# Reshaping a minibinder against a dihydroneopterin aldolase/epimerase domain

The starting design was a 70-residue minibinder that rested two helices and nearby loops against its target, a dihydroneopterin aldolase/epimerase domain-containing protein from a Rhodospirillaceae bacterium.

Target sequence: MFIISKEKKLNATVELTDLQLNVCIGEHSAAEISPEIHVLDLVLTVDPILVCTETDTMSDVFDYDPVLDFIYDSIKGKRYETQECLLTLIVRRCAQFGEIIQIDVSIRKESKGEAKGKLGVRLVLNEEDLNNFRDIPN

Starting binder sequence: GKVVRIVRSWREVREAAYEEYILRGRKELSVLIRTKSGRIREVRARFEEGKNPIRTINRAVREVIRRDAQ

Predicted complex (target, then binder):
């Protein structure tokens, strides 16, 4: 009760950083010269007991494989008009997992050889925000 | 005894599992959820030592939601 029912100071995360996405986003002719690389960062806030564990088994942690599988399935052979669309699909998938308390997700474009900065989108959703995407009404 | 909890959010699902297993030592928990179809579904979970109760109940709830959507 104390840990679950109160505002938590301790946060635990499961993180997927620097995932390179081979995906077509927007109107680009990058396939003719050099395909543009998109990079995903996904940080999932979870209950600390899923990270600070008692046993060395997969049953004691958050199983992120379905999220990874979804991401790969969403990009293989697919095209999107916007980074926001792909980002939103990832959020909707993650929201199906009640272990996830908060999401911090970003997709950014990296340009080959030119340092013009990285153009991308980032969305940070707390649990109230996530409830808008979930199957159990809040 | 069988413990049944009504839950209205994923937060309440996690809280129920923690309270009943970690704090009270119960080995089983049923939660009642309302799915998007409008149905009330009972989700049963059995907690085991060495297995995370939050993962256990969330997997069970997710599976019921998945089946209800079919």
């Amino acid at each position: 009760m104390f840990i679950i029912s109160k505002e938590k100071k301790l946060n635990a995360t499961v993180e997927l950083t620097d995932l390179q996405l081979n995906v077509c986003i927007g109107e680009h002719s990058a396939a003719e010269i050099s395909p543009e690389i998109h990079v995903l960062d996904l940080v999932l806030t979870v209950d600390p007991i899923l990270v600070c564990t008692e046993t060395d088994t997969m049953s004691d942690v958050f199983d992120y494989d379905p999220v990874l599988d979804f991401i790969y399935d969403s990009i293989k052979g697919k095209r999107y008009e916007t980074q926001e669309c792909l980002l939103t699909l990832i959020v909707r998938r993650c929201a199906q997992f009640g272990e996830i308390i908060q999401i911090d997700v970003s997709i950014r474009k990296e340009s080959k050889g030119e340092a013009k900065g990285k153009l991308g989108v980032r969305l940070v959703l707390n649990e109230e925000d996530l409830n808008n995407f979930r199957d159990i009404p809040n | 005894g069988k413990v049944v909890r009504i839950v209205r959010s994923w937060r309440e699902v996690r809280e129920a599992a923690y309270e009943e297993y970690i704090l009270r030592g119960r080995k089983e928990l049923s939660v009642l959820i309302r799915t998007k179809s409008g149905r009330i579904r009972e989700v049963r979970a059995r907690f085991e030592e060495g297995k995370n109760p939050i993962r256990t109940i969330n997997r069970a709830v997710r599976e019921v939601i998945r089946r209800d959507a079919q």

The binder's first helix placed Trp10 against the target's C-terminal tail and paired Arg11 and Arg14 with target Glu127. Its second helix crossed target Gly98 and Glu99, while the preceding loop met the surface around target Ile49 and Ser59. All structures and changes in binding described here were computed, and none was checked by experiment.

## Polar contacts of the helices and loop

The first mutant, N58V, replaced an asparagine that hydrogen-bonded to the backbone of target Gly98 and Glu99. It was a poorer predicted binder and had no reliable pose. Valine's side chain cannot make those bonds, which probably explains the loss.

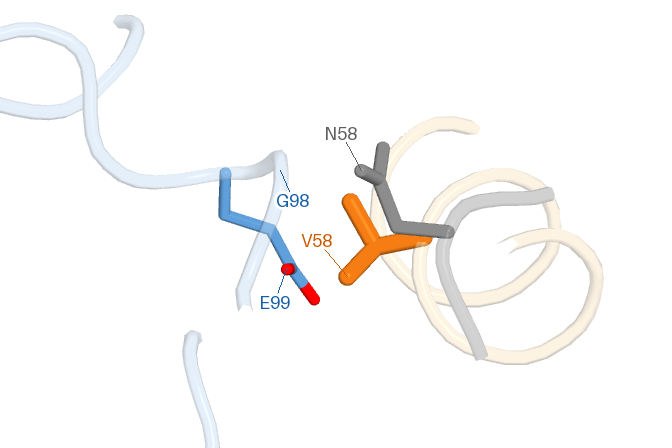
N58V laid onto the parent pose beside target Gly98 and Glu99, with the old side chain gray, the new one orange and target residues blue. Each close-up shows one of several predicted models, with close polar atoms joined by dashes; the text follows the consensus of the predictions, so the two can differ.

In S9A+N52Q, the serine had only grazed the target's tail, whereas the asparagine had bonded to the backbone of target Ile49 and Ser59. The result was a predicted loss, with uncertain placement. Glutamine may be too long for this site, although its effect was not isolated.

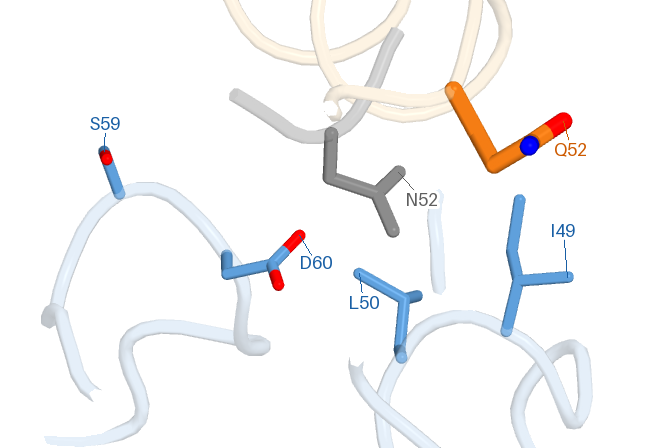
N52Q laid onto the parent pose, with target Ile49, Leu50, Ser59 and Asp60.

R11N+G50H changed an arginine paired with target Glu127 and a loop glycine whose backbone bonded to target Thr55. The modelled interface deteriorated, and no dependable pose emerged. Either the lost charge or a strained loop could have been responsible.

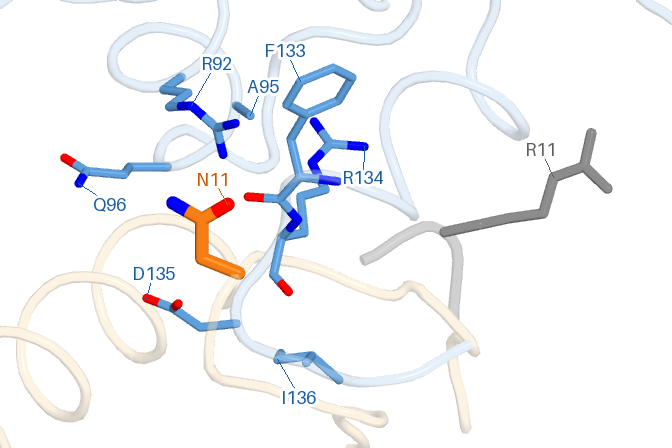
R11N laid onto the parent pose, with target residues including Gln96, Arg134 and Ile136.

## The second helix

R55M+R62Y exchanged two arginines. Binder Arg55 had bonded to the backbone of target Met58 and Val61, and binder Arg62 had touched target Phe97 and formed a salt bridge with Glu99. A large predicted gain made this mutant the parent sequence. The methionine lay against target Leu50, Asp60, Val61 and Glu99, while the tyrosine kept the Phe97 contact and hydrogen-bonded to Gly98 and Glu99. Better packing in this pose is a plausible cause, but neither substitution can be credited alone.

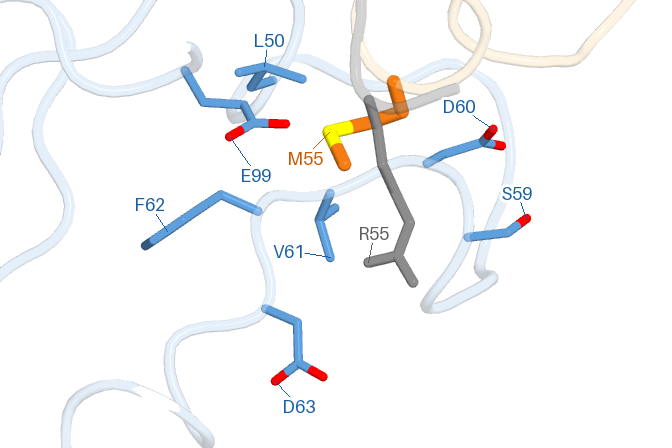
R55M among target Leu50, Asp60, Val61 and Glu99.

E42P+M55K replaced that packed methionine, along with a strand glutamate that had no lasting target contact. The mutant was a far poorer predicted binder and could not be placed reliably. Proline may have disrupted the binder's sheet, so the result did not establish that lysine was harmful.

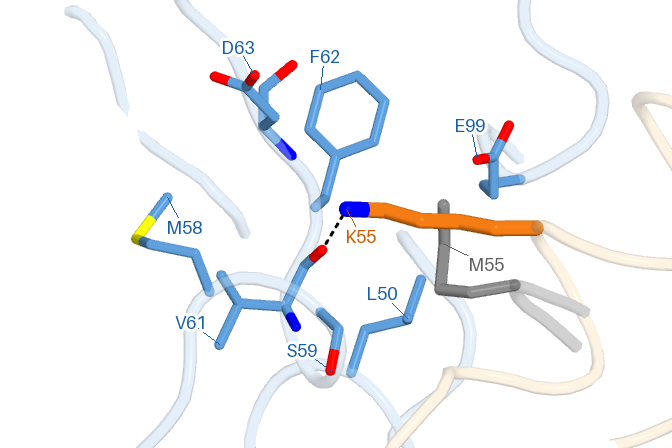
M55K near target Leu50, Met58, Val61 and Glu99.

## The first helix

R14N removed an arginine that touched target Ile101 and paired with Glu127. The predicted loss was large, and the pose became uncertain. This parent sequence apparently depended on the charge or reach of that arginine to hold its first helix against the target.

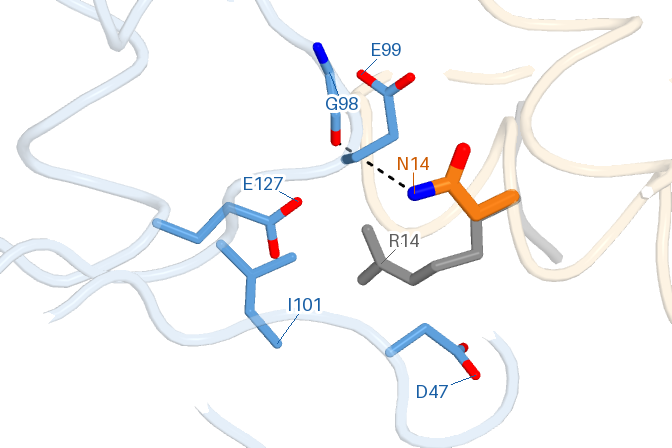
R14N with target Gly98, Ile101 and Glu127.

W10Y+R14Q changed the same arginine and the tryptophan lying against target Gly98, Arg134 and Ile136. The modelled interface deteriorated sharply, leaving no trustworthy pose. A smaller ring and a missing salt bridge could both have contributed.

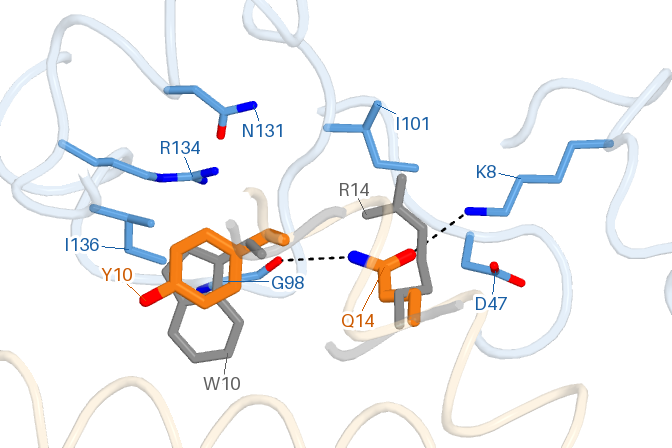
W10Y+R14Q near target Gly98, Ile101, Arg134 and Ile136.

R14N+Y18R combined the asparagine substitution with replacement of a tyrosine that touched target Lys6. This was a better predicted binder and became the parent sequence. The pose shifted: binder Asn14 bonded to the backbone of target Gly98, and binder Arg18 lay against target Ile49 and formed a salt bridge with Asp47. Binder Arg8, Ser9 and Trp10 also gained contacts with the target's tail. Because R14N alone had been a loss, Arg18 evidently compensated, perhaps by supplying a different charged anchor for the helix.

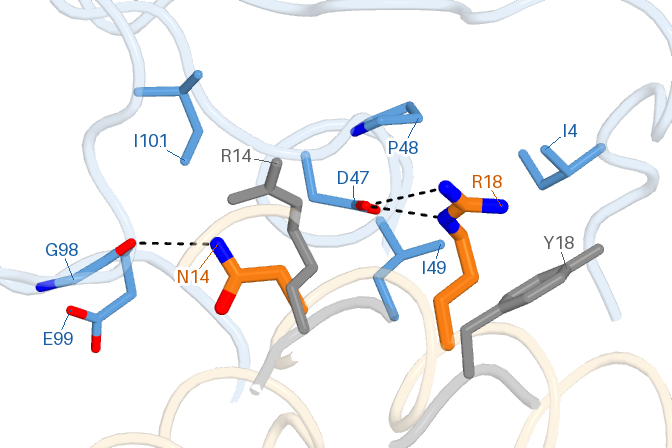
R14N+Y18R with target Asp47, Ile49 and Gly98.

## The nonpolar contacts and their rim

I54E replaced an isoleucine nestled against target Asp47, Ile49 and Leu50. A large predicted loss followed, without a credible pose. The likely cause was a negative charge placed against nonpolar side chains and beside an aspartate.

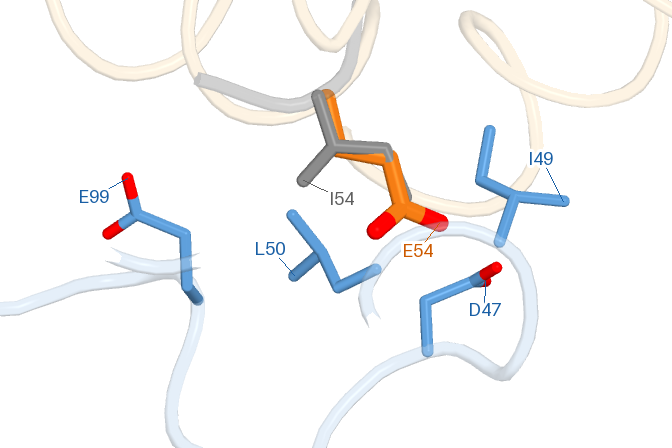
I54E laid onto the parent pose, with target Asp47, Ile49, Leu50 and Glu99.

In R34Q+E49R, the original arginine had packed against target Asn138 and bonded to it backbone to backbone, while the glutamate had only brushed target Thr55. Predicted binding was about unchanged, and the parent sequence was kept. Binder Arg49 formed a salt bridge with target Glu54, but binder Gln34 scarcely reached the tail and Ser9 lost its bond to target Pro137. These effects may have cancelled.

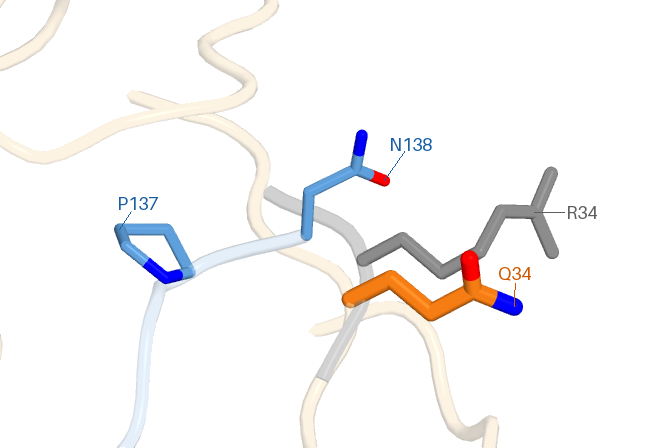
R34Q beside target Pro137 and Asn138.

W10I+I54R altered the isoleucine on target Ile49 and Leu50 together with the tryptophan, which by now also touched target Pro137 and bonded to the Asp135 backbone. The mutant was a much poorer predicted binder, with no well-defined placement. Both substitutions plausibly sacrificed nonpolar packing.

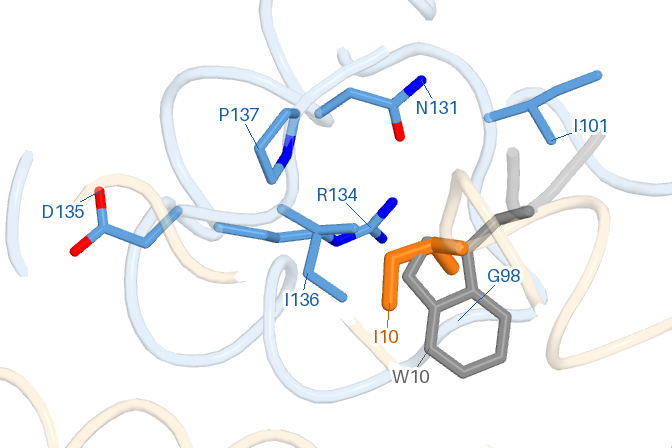
W10I with target Gly98 and Arg134 through Pro137.

## The target's tail and acidic loops

I6R changed a first-strand isoleucine that made no steady contact with the target. The modelled interface improved, and the substitution was carried forward. The arginine hydrogen-bonded to the backbone of target Asn138, probably helping to secure the tail, and binder Ile54 gained contact with target Glu99.

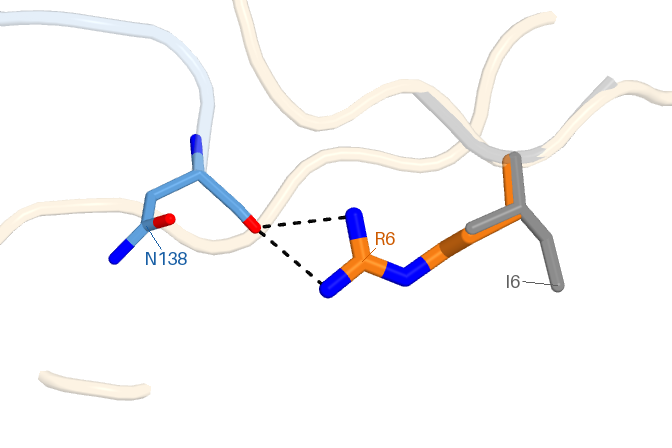
I6R beside target Asn138.

R6K then exchanged the arginine bonded to target Asn138 for another positive residue. This brought a predicted loss. Lysine made no persistent contact, suggesting that arginine's reach and hydrogen-bonding geometry mattered more than charge alone.

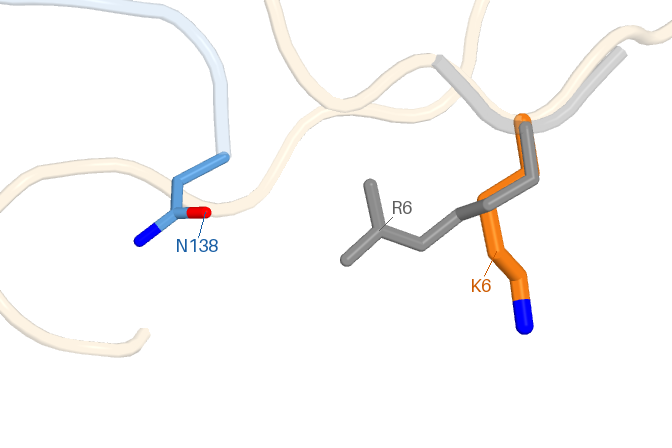
R6K beside target Asn138.

Y21D replaced a first-helix tyrosine that leaned on target Glu54 and hydrogen-bonded to it. The modelled interface deteriorated greatly. Aspartate found no steady partner, and binder Asn52 lost a backbone bond to target Asp60. A short acidic side chain was probably ill suited to facing a glutamate.

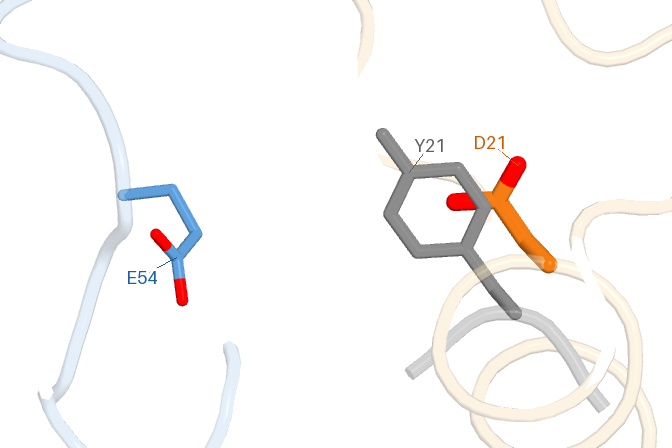
Y21D beside target Glu54.

M55K+Y62R changed the methionine resting on target Leu50, Asp60 through Phe62, and Glu99, and a tyrosine that now only skimmed target Gln96. Predicted binding held roughly level, so the parent sequence stayed. The lysine touched target Leu50 and Val61 and bonded to the backbone of Met58 and Val61, while the arginine made only glancing contacts. Lysine's long chain and polar tip may have made up for the methionine.

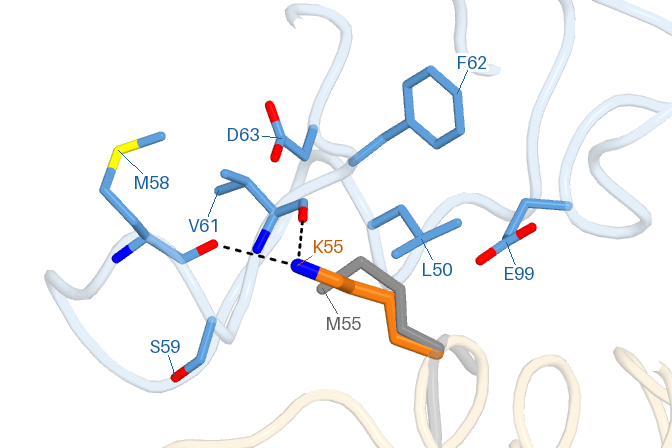
M55K with target Leu50, Met58, Ser59 and Val61.

S9T+R34E replaced residues whose backbones bonded to those of target Pro137 and Asn138, respectively. The predicted loss was large. The threonine only grazed target Glu127, the glutamate had no stable partner, and binder Arg6, Arg8 and Trp10 lost interactions with the tail. Side chains can evidently influence backbone pairing, perhaps here through threonine's branching or glutamate's charge near the target's C terminus.

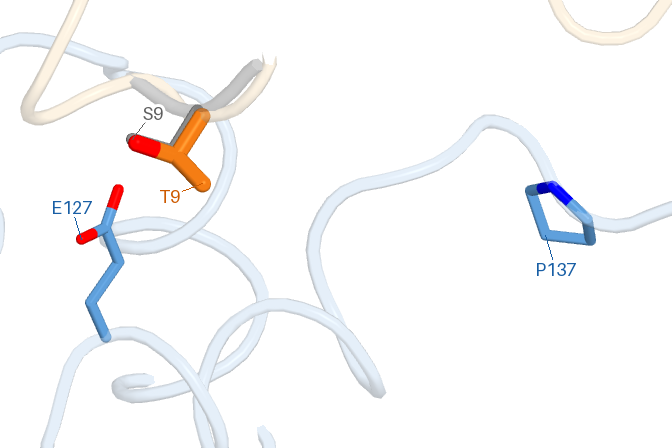
S9T with target Glu127 and Pro137.

S9T+I65R changed the same serine and an isoleucine that lay against target Asp135 and Pro137. It yielded a far poorer predicted binder. The threonine bonded to target Glu127 instead of Pro137, and the arginine touched only Asp135. Binder Arg8 and Tyr21 also parted from target Asn138 and Glu54. Losing hold of Pro137 is a plausible cause in both S9T mutants, although that substitution was never tried alone.

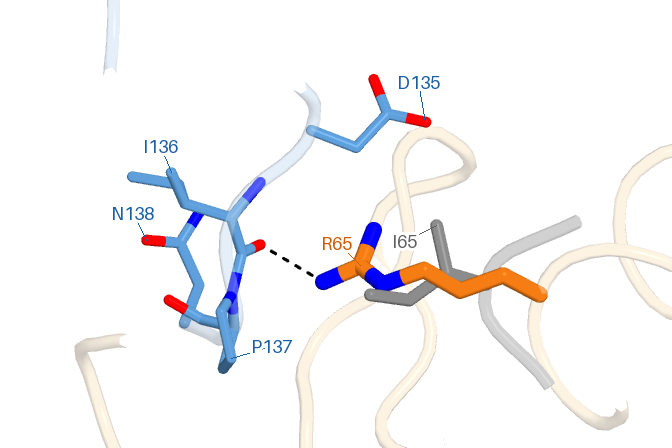
I65R beside target Asp135 through Asn138.

## The whole interface

The best design carried I6R+R14N+Y18R+R55M+R62Y. It was a far better predicted binder than the starting design, and its interface was modelled with confidence.

Final binder sequence: GKVVRRVRSWREVNEAAREEYILRGRKELSVLIRTKSGRIREVRARFEEGKNPIMTINRAVYEVIRRDAQ

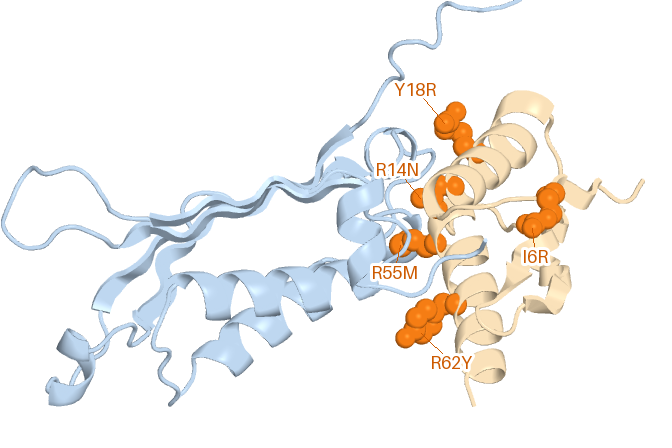
The final complex, with the target pale blue, the binder pale orange and side chains that differ from the start as orange spheres.

The predictions favored a binder that held the target's tail, its Gly98–Glu99 loop and its surface from Asp47 to Phe62 at once. At the tail, they favored arginine over lysine or isoleucine at binder position 6, with Ser9 and Arg34 pairing backbones and the bulky nonpolar Trp10 and Ile65 covering target Pro137. In the middle, the amides of binder Asn14 and Asn58 bonded to the target backbone, while binder Arg11 paired with target Glu127.

On the remaining surface, binder Arg18 and Tyr21 offered a positive charge and a hydrogen-bond donor to target Asp47 and Glu54. Binder Asn52 bonded to the target backbone, and the nonpolar Ile54 covered target Ile49 and Leu50. Binder position 55 suited a long, flexible side chain. Met55 and Tyr62 brought a large predicted gain together, although Lys55 with Arg62 did about as well in the shifted pose.

The predictions disfavored charge at binder position 54, aspartate at 21, valine at 58, and removal of Arg14 without Arg18 in place. Smaller residues at 10, threonine at 9 and proline at 42 also accompanied large predicted losses, but were tested only in combination with other substitutions.